# Redesigning an antibody Fv against a clostridial DUF4318 protein

The target is a DUF4318 domain-containing protein from Clostridia: MSKIVNNLLKKAFYIDLEDSLNYPSPKKICEAVTKYCIANKETFEIIKSSTPVTFRLDNTLYEATVGMARGGYILHCKEI

The starting Fv, numbered sequentially along each chain: VH: EVQLLESGGGLVRPGGSLRLSCAASEFIIRKNAIVWVRQAPGKGLEWVSAIYAYAGLTYYADSVKSRFTISRDNSKNTLYLQMNSLRAEDTAVYYCARLAIKRGNALDLWGRGTLVTVSS VL: QSVLTQPPSVSAAPGQKVAVSCSGSSSIIEGYDVSWYQQLPGTAPKLLIYDNNKRASGIPDRFSGSKSGTSATLGITGLQTGDEADYYCGTFDIKRLSFVFGGGTRLTVL

Predicted structure:
Amino acid sequence: MSKIVNNLLKKAFYIDLEDSLNYPSPKKICEAVTKYCIANKETFEIIKSSTPVTFRLDNTLYEATVGMARGGYILHCKEI
Amino acid sequence: EVQLLESGGGLVRPGGSLRLSCAASEFIIRKNAIVWVRQAPGKGLEWVSAIYAYAGLTYYADSVKSRFTISRDNSKNTLYLQMNSLRAEDTAVYYCARLAIKRGNALDLWGRGTLVTVSS
Amino acid sequence: QSVLTQPPSVSAAPGQKVAVSCSGSSSIIEGYDVSWYQQLPGTAPKLLIYDNNKRASGIPDRFSGSKSGTSATLGITGLQTGDEADYYCGTFDIKRLSFVFGGGTRLTVL
């Protein structure tokens, strides 16, 4: 997906976890956020690396919370 | 000028330890992903370790995992590589380099390197 | 075993052109951007090409990059004796948060 289109439309989004069967540690949440930001070629900043993990992506502040989808854990990132 | 400068290389015996330093000038090391890359004499480039911006997540090549530790001191704007249980095959020039997310994760800034020799 | 494969050496005469190939799997080349590095004898590597085909600052336009499928190519035209160096391709493995280099190609200008 285009970087510009995704950024203009995102108030909330999901990030997949490599291990969706175990509740993720803060380190695993930060890892998933880092991989997502790198894949989108965005500058980012981890503001809070403990639960709830917060980060800035392209000047927008997000909070990553653990949710459930399809029988596994997923990250729900919501603008704050 | 924007630069990276390695130091701390030298001669060490097998089983020994050495700590390399990489000082950053005119950019903030905490805000950047930095890697260590090494090159054995007559050989190619080998990625060794990385530390990522802010949260400071660390990653290692399998060949050095558990023996090497990457870290940084943000107050000194300096990166470190602690090398323990050194082996002859760790003999190399060690470079630090900056990973540029906006330039396709290319290594856009390199230090001059520091030589580590592991020999009896 | 290198994930990225480069020929060990290439050569051409001054003024000629040469291509250096870099091949790998679709998961490491097709999906990610390729960068190229020059290492002159006795010096540190420096970035030549990023984002497959963009020149780093100060790199002359006789250096070019391209990517097609699972292969990337560094092109050098108007060869000079000063181009004699080792050339490496590289990609970033997002899944492992690690960097991957090709084995390197030694260019000789005869």

All structures, and every judgment of whether a change raised or lowered binding, were computed rather than measured.

## Design 1: heavy A55E and light K95P

For binding, this pair was predicted to be detrimental. Heavy Ala55, in CDR-H2, had rested against target Cys30 and Ile46, while light Lys95, in CDR-L3, made a backbone hydrogen bond to target Lys35. A charge may have suited that nonpolar patch poorly, but the variant had no reliable pose to inspect. The starting Fv remained the current lead.

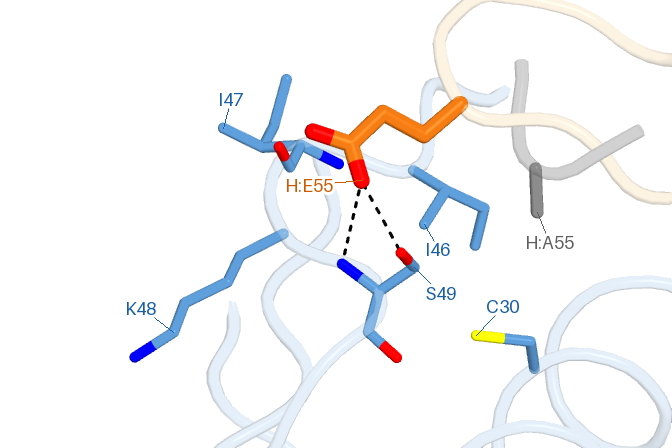
Heavy A55E near target Cys30 and Ile46, with the old side chain gray, the new one orange and target residues blue. These views use one predicted model apiece and draw its polar contacts as dashes; the discussion ignores those that don't recur across predictions.

## Design 2: heavy Y52F and L99I

These changes were predicted to stabilize the complex, and the design became the current lead. Phe52 leaned on Ile38 of the target helix as Tyr52 had, and shedding the hydroxyl may have suited that hydrophobic neighbor. Heavy position 99 made no lasting target contact before or after, so the credit could not be assigned.

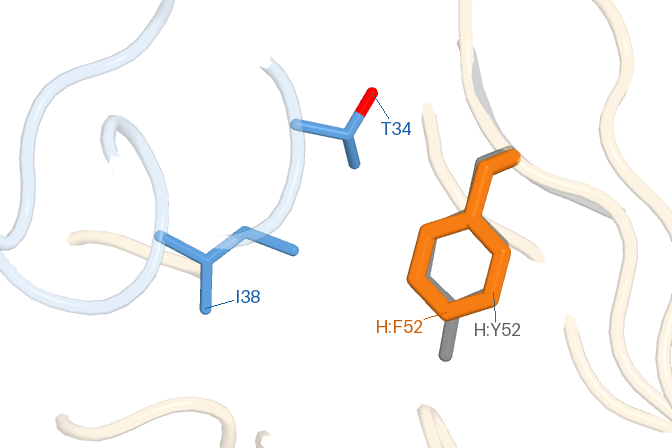
Heavy Y52F beside target Thr34 and Ile38.

## Design 3: heavy A53P and K102R

The predicted effect on binding was strongly negative. Heavy Ala53 had no consistent target contact, whereas Lys102, in CDR-H3, lay against Thr43 in a target loop. Proline restricts the backbone and arginine has a bulkier tip than lysine, but without a dependable pose neither could be blamed.

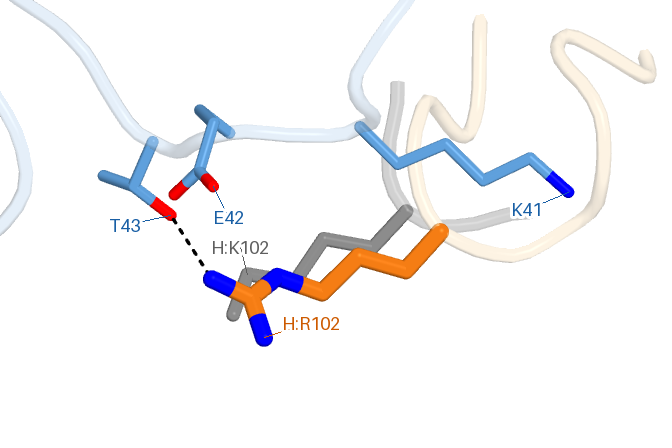
Heavy K102R near target Lys41, Glu42 and Thr43.

## Design 4: heavy K102R and light K95P

The short version: much worse predicted binding. Both original lysines had touched the target, heavy 102 at Thr43 and light 95 at Lys35. No convincing pose emerged to show what became of either contact.

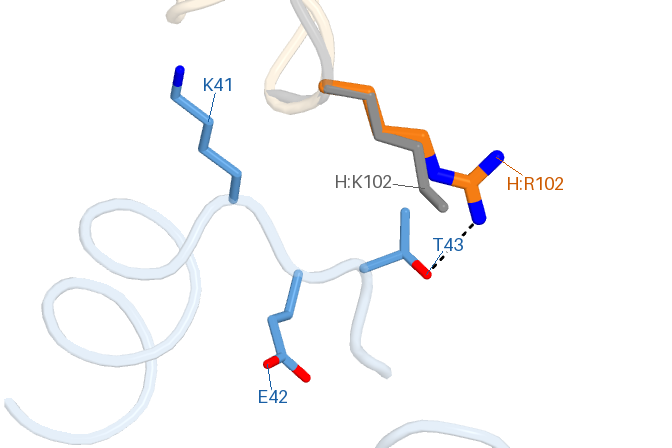
Heavy K102R by the target's Lys41–Thr43 loop.

## Design 5: heavy Y54R and Y59G, light D33S

Predicted binding strength shrank sharply. Heavy Tyr54 had covered the target strand from Phe44 to Ile46, heavy Tyr59 had hydrogen-bonded to target Glu31, and light Asp33 had formed a salt bridge with target Lys41. The pose was unresolved, but glycine has no side chain for that hydrogen bond and serine no charge for that bridge.

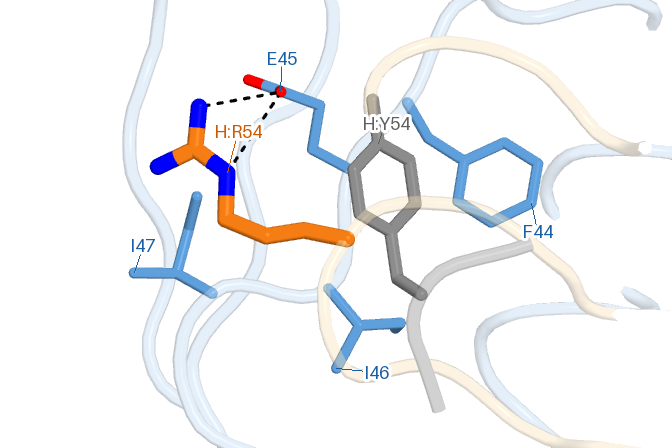
Heavy Y54R near target Phe44, Glu45 and Ile46.

## Design 6: heavy A53P and A55E

In the prediction, this combination was highly detrimental. The binder shifted, leaving Pro53 just grazing target Phe44. Glu55 gave up alanine's contact with target Cys30 and only brushed Ile46 and Ser49, while heavy Tyr54 lost Phe44. CDR-H2 appeared to sit less snugly on the strand.

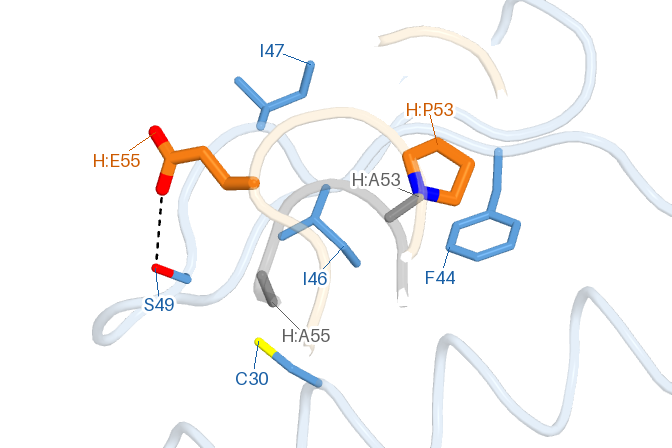
Heavy A55E and A53P near target Cys30, Phe44, Ile46 and Ser49.

## Design 7: heavy R30K and Y59F

The modelled outcome was a less stable complex. Heavy position 30 had no steady contact either way. Phe59 still touched target Glu31 but lacked the hydroxyl to hydrogen-bond with it, a plausible cost. Contacts also reshuffled: heavy Ala55 gained a backbone bond to target Ile46, for instance, while heavy Leu57 lost target Lys27 and Glu31.

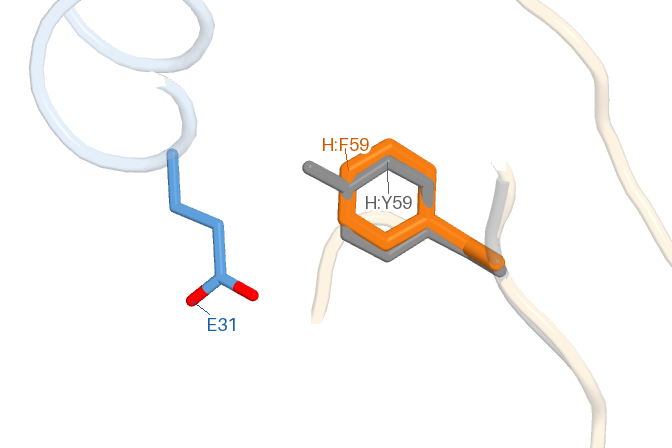
Heavy Y59F beside target Glu31, with the old binder laid onto the new pose.

## Design 8: heavy N32R and A53P, light K95P

The effect on computed binding was heavily negative. Of the replaced residues, only light Lys95 had consistently engaged the target, at Lys35. The variant could not be placed with confidence, so contacts offered no explanation.

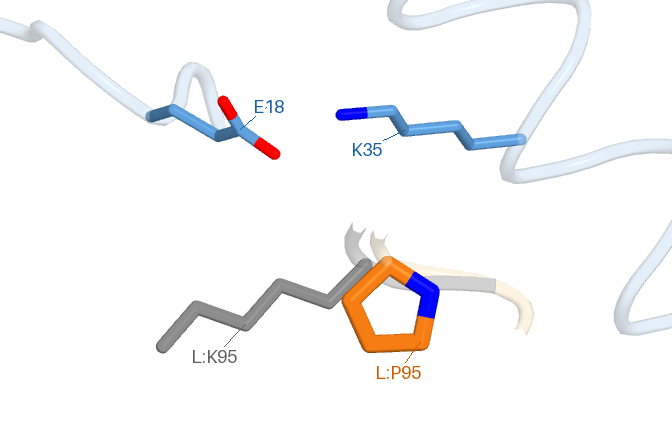
Light K95P near target Glu18 and Lys35.

## Design 9: heavy Y54A and A55E

In short, binding was predicted to be better, and this became the current lead. Ala54 kept only target Ile46 of the strand residues that tyrosine had covered, and Glu55 traded Cys30 for a glancing touch on Ser49.

The gains came nearby. Heavy Arg30 formed a salt bridge with target Glu45, heavy Lys31 settled against the same residue, and heavy Ala53 made a backbone-to-backbone hydrogen bond with Ile46. Removing the ring may have let the loops approach the strand, although Y54A was never tested alone.

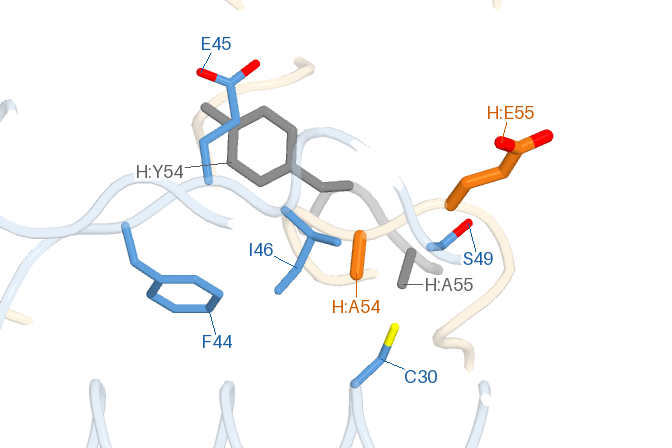
Heavy Y54A and A55E near target Cys30, Phe44, Glu45, Ile46 and Ser49.

## Design 10: heavy E55D and Y59R

For this variant, expected binding strength fell steeply. Glu55 had hardly reached target Ser49, while Tyr59 had hydrogen-bonded to Glu31. Arginine could in principle pair with that glutamate, but no trustworthy pose supported the idea. Losing the tyrosine was a possible cause.

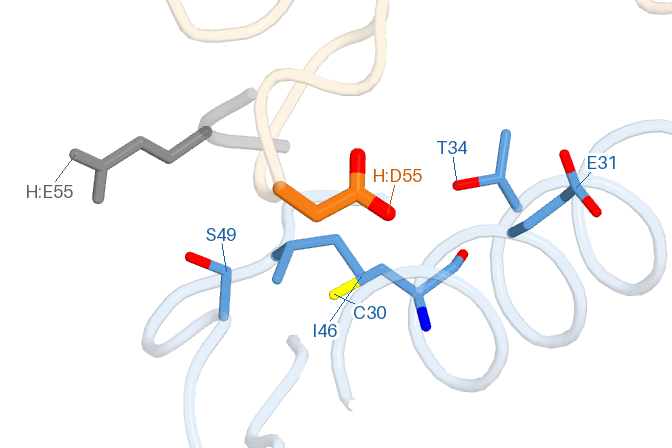
Heavy E55D near target Cys30, Ile46 and Ser49, with the variant laid onto the earlier pose.

## Design 11: heavy A53P and K102R, light K95P

This trio was predicted to be very detrimental to binding. In the current lead, heavy Ala53 touched target Phe44 and bonded to Ile46, and light Lys95 bonded to Lys35. Heavy Lys102 lay on Thr43 and hydrogen-bonded to the backbone of Lys41. With no credible new pose, the culprit was unclear.

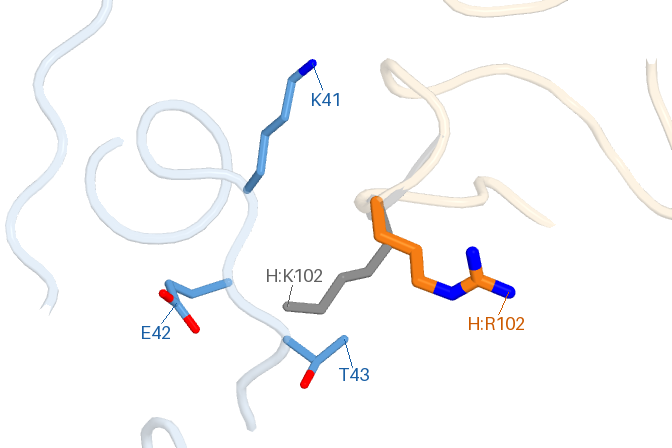
Heavy K102R near target Lys41, Glu42 and Thr43, with the variant laid onto the earlier pose.

## Design 12: heavy A53P, light K95P and S98R

The computed outcome was a more stable complex, making this the current lead. Heavy Pro53 kept the Phe44 contact and Ile46 backbone bond and also reached target Glu45. Light Pro95 preserved the backbone bond to Lys35. Both bonds were compatible with proline, which can still accept through its carbonyl.

Light position 98 made no steady contact as serine or arginine. Heavy Tyr59 added packing against target Glu31, while heavy Lys31 lost Glu45 and heavy Leu57 lost Lys27. Design 11 had the same prolines, so the difference lay in keeping heavy Lys102, adding light Arg98, or both.

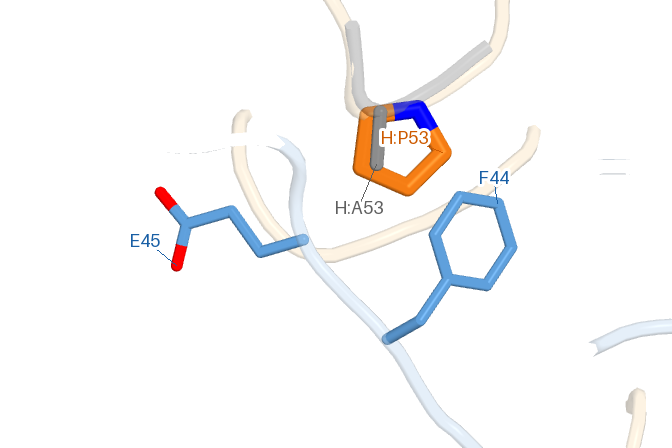
Heavy A53P beside target Phe44 and Glu45.

## Design 13: heavy T58P and K102R, light N53S

The modelled effect on binding was severely negative, and the pose was uncertain. Neither heavy Thr58 nor light Asn53 had held a target contact, whereas heavy Lys102 had rested on Thr43. Suspicion again fell on K102R, though proline could also have distorted CDR-H2.

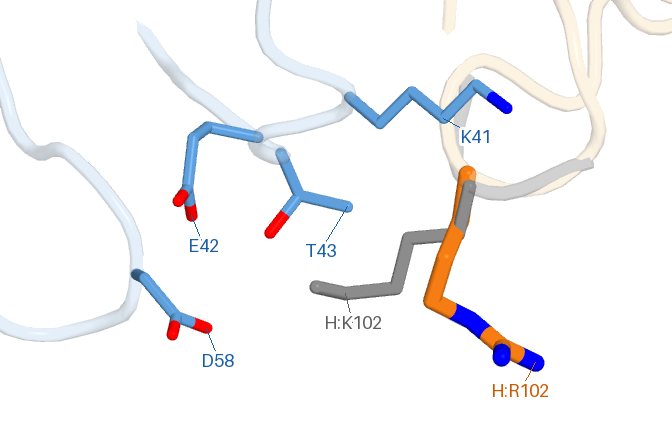
Heavy K102R near target Lys41–Thr43 and Asp58, with the variant laid onto the earlier pose.

## Design 14: light D33E, D51G and I94L

The upshot: binding was predicted to be far weaker. Light Asp33 and Asp51 had both formed salt bridges with target Lys41. Glu33 kept its bridge, but Gly51 could not. Leu94 held target Ile38 and Ala39 yet missed Lys35, which isoleucine had reached.

The pose moved too, parting heavy Pro53 from target Glu45 and heavy Ile101 from Glu42. The missing charge and the altered packing may both have contributed.

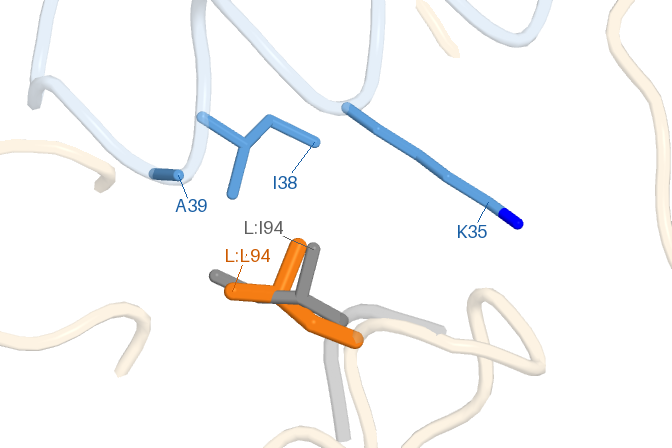
Light I94L beside target Lys35, Ile38 and Ala39.

## Design 15: heavy F52L and light L97F

Predicted binding strength dropped a long way. Heavy Leu52 kept target Thr34 but lost Ile38, which both aromatic residues had reached. Light Phe97 spread from Lys35 onto Glu31 and Thr34, possibly crowding its neighbors: heavy Leu57 exchanged Thr34 for Cys30, and heavy Tyr59 stopped packing against Glu31. Heavy Ala54 gained Glu45, but Pro53's backbone bond to Ile46 disappeared.

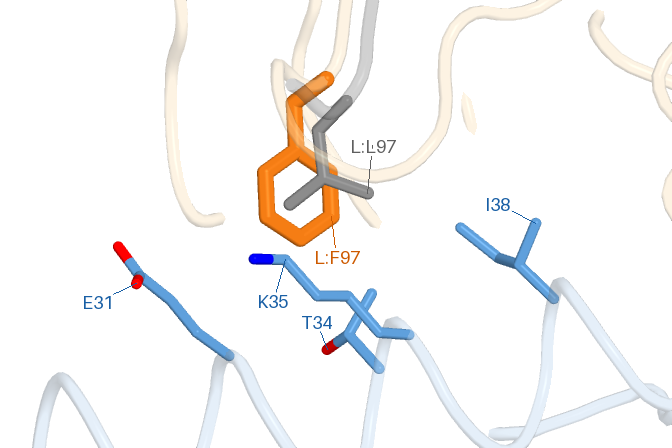
Light L97F beside target Glu31, Thr34, Lys35 and Ile38.

## Design 16: heavy K102R, light E30G and F99Y

For binding, these changes were computed to be strongly detrimental. Neither light residue had kept a target contact, and heavy Lys102 had again been lying on Thr43. Like every K102R variant, this one lacked a reliable pose, although that change was never tried alone.

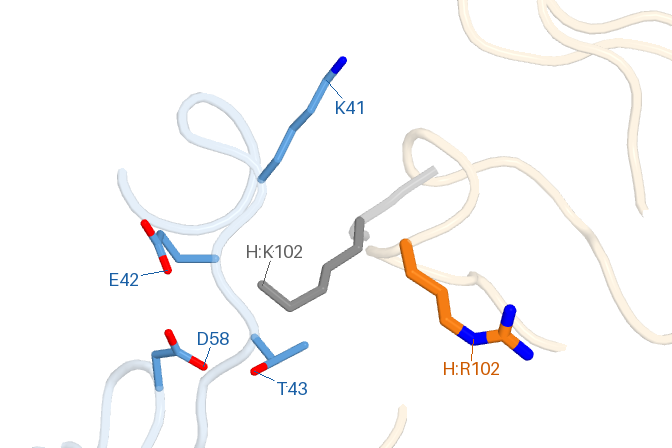
Heavy K102R near target Lys41–Thr43 and Asp58, with the variant laid onto the earlier pose.

## The final design and what the target wants

Design 12 was the best overall, with far better predicted binding than the start and a moderately confident interface. It carried heavy Y52F, A53P, Y54A, A55E and L99I, plus light K95P and S98R.

Its sequence: VH: EVQLLESGGGLVRPGGSLRLSCAASEFIIRKNAIVWVRQAPGKGLEWVSAIFPAEGLTYYADSVKSRFTISRDNSKNTLYLQMNSLRAEDTAVYYCARIAIKRGNALDLWGRGTLVTVSS VL: QSVLTQPPSVSAAPGQKVAVSCSGSSSIIEGYDVSWYQQLPGTAPKLLIYDNNKRASGIPDRFSGSKSGTSATLGITGLQTGDEADYYCGTFDIPRLRFVFGGGTRLTVL

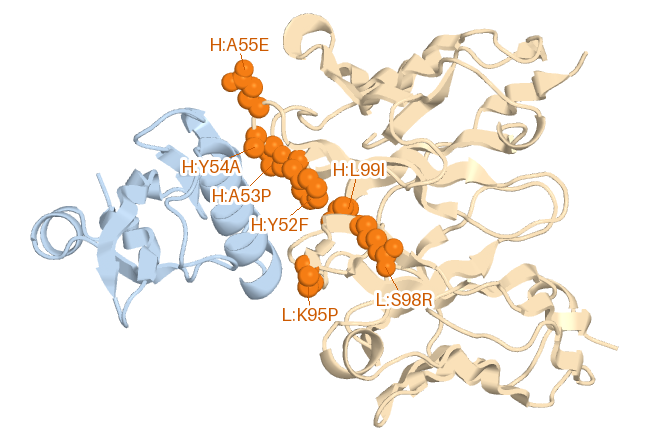
The final complex, with the target pale blue, the binder pale orange and side chains that differ from the start as orange spheres.

On the target helix, the predictions favored hydrophobic cover for Ile38 from an aromatic heavy 52, heavy Ile101, and light Phe92 and Ile94. Heavy Leu57 and light Leu97 packed alongside, heavy Tyr59 offered its hydroxyl to target Glu31, and the backbone of light 95 bonded to Lys35.

Along the target strand, they favored a small heavy 54, a backbone bond from heavy 53 to Ile46, and heavy Arg30 paired with Glu45. In the target loop, they favored two acids, light Asp33 and Asp51, around Lys41, with heavy Lys102 on Thr43.

The predictions argued against arginine at heavy 102, replacing heavy Tyr59, removing either light-chain acid, and combining heavy Leu52 with light Phe97, though every such change came with others. Context mattered too: heavy Glu55 and the prolines at heavy 53 and light 95 were favored only in designs that also had heavy Ala54 and kept Lys102.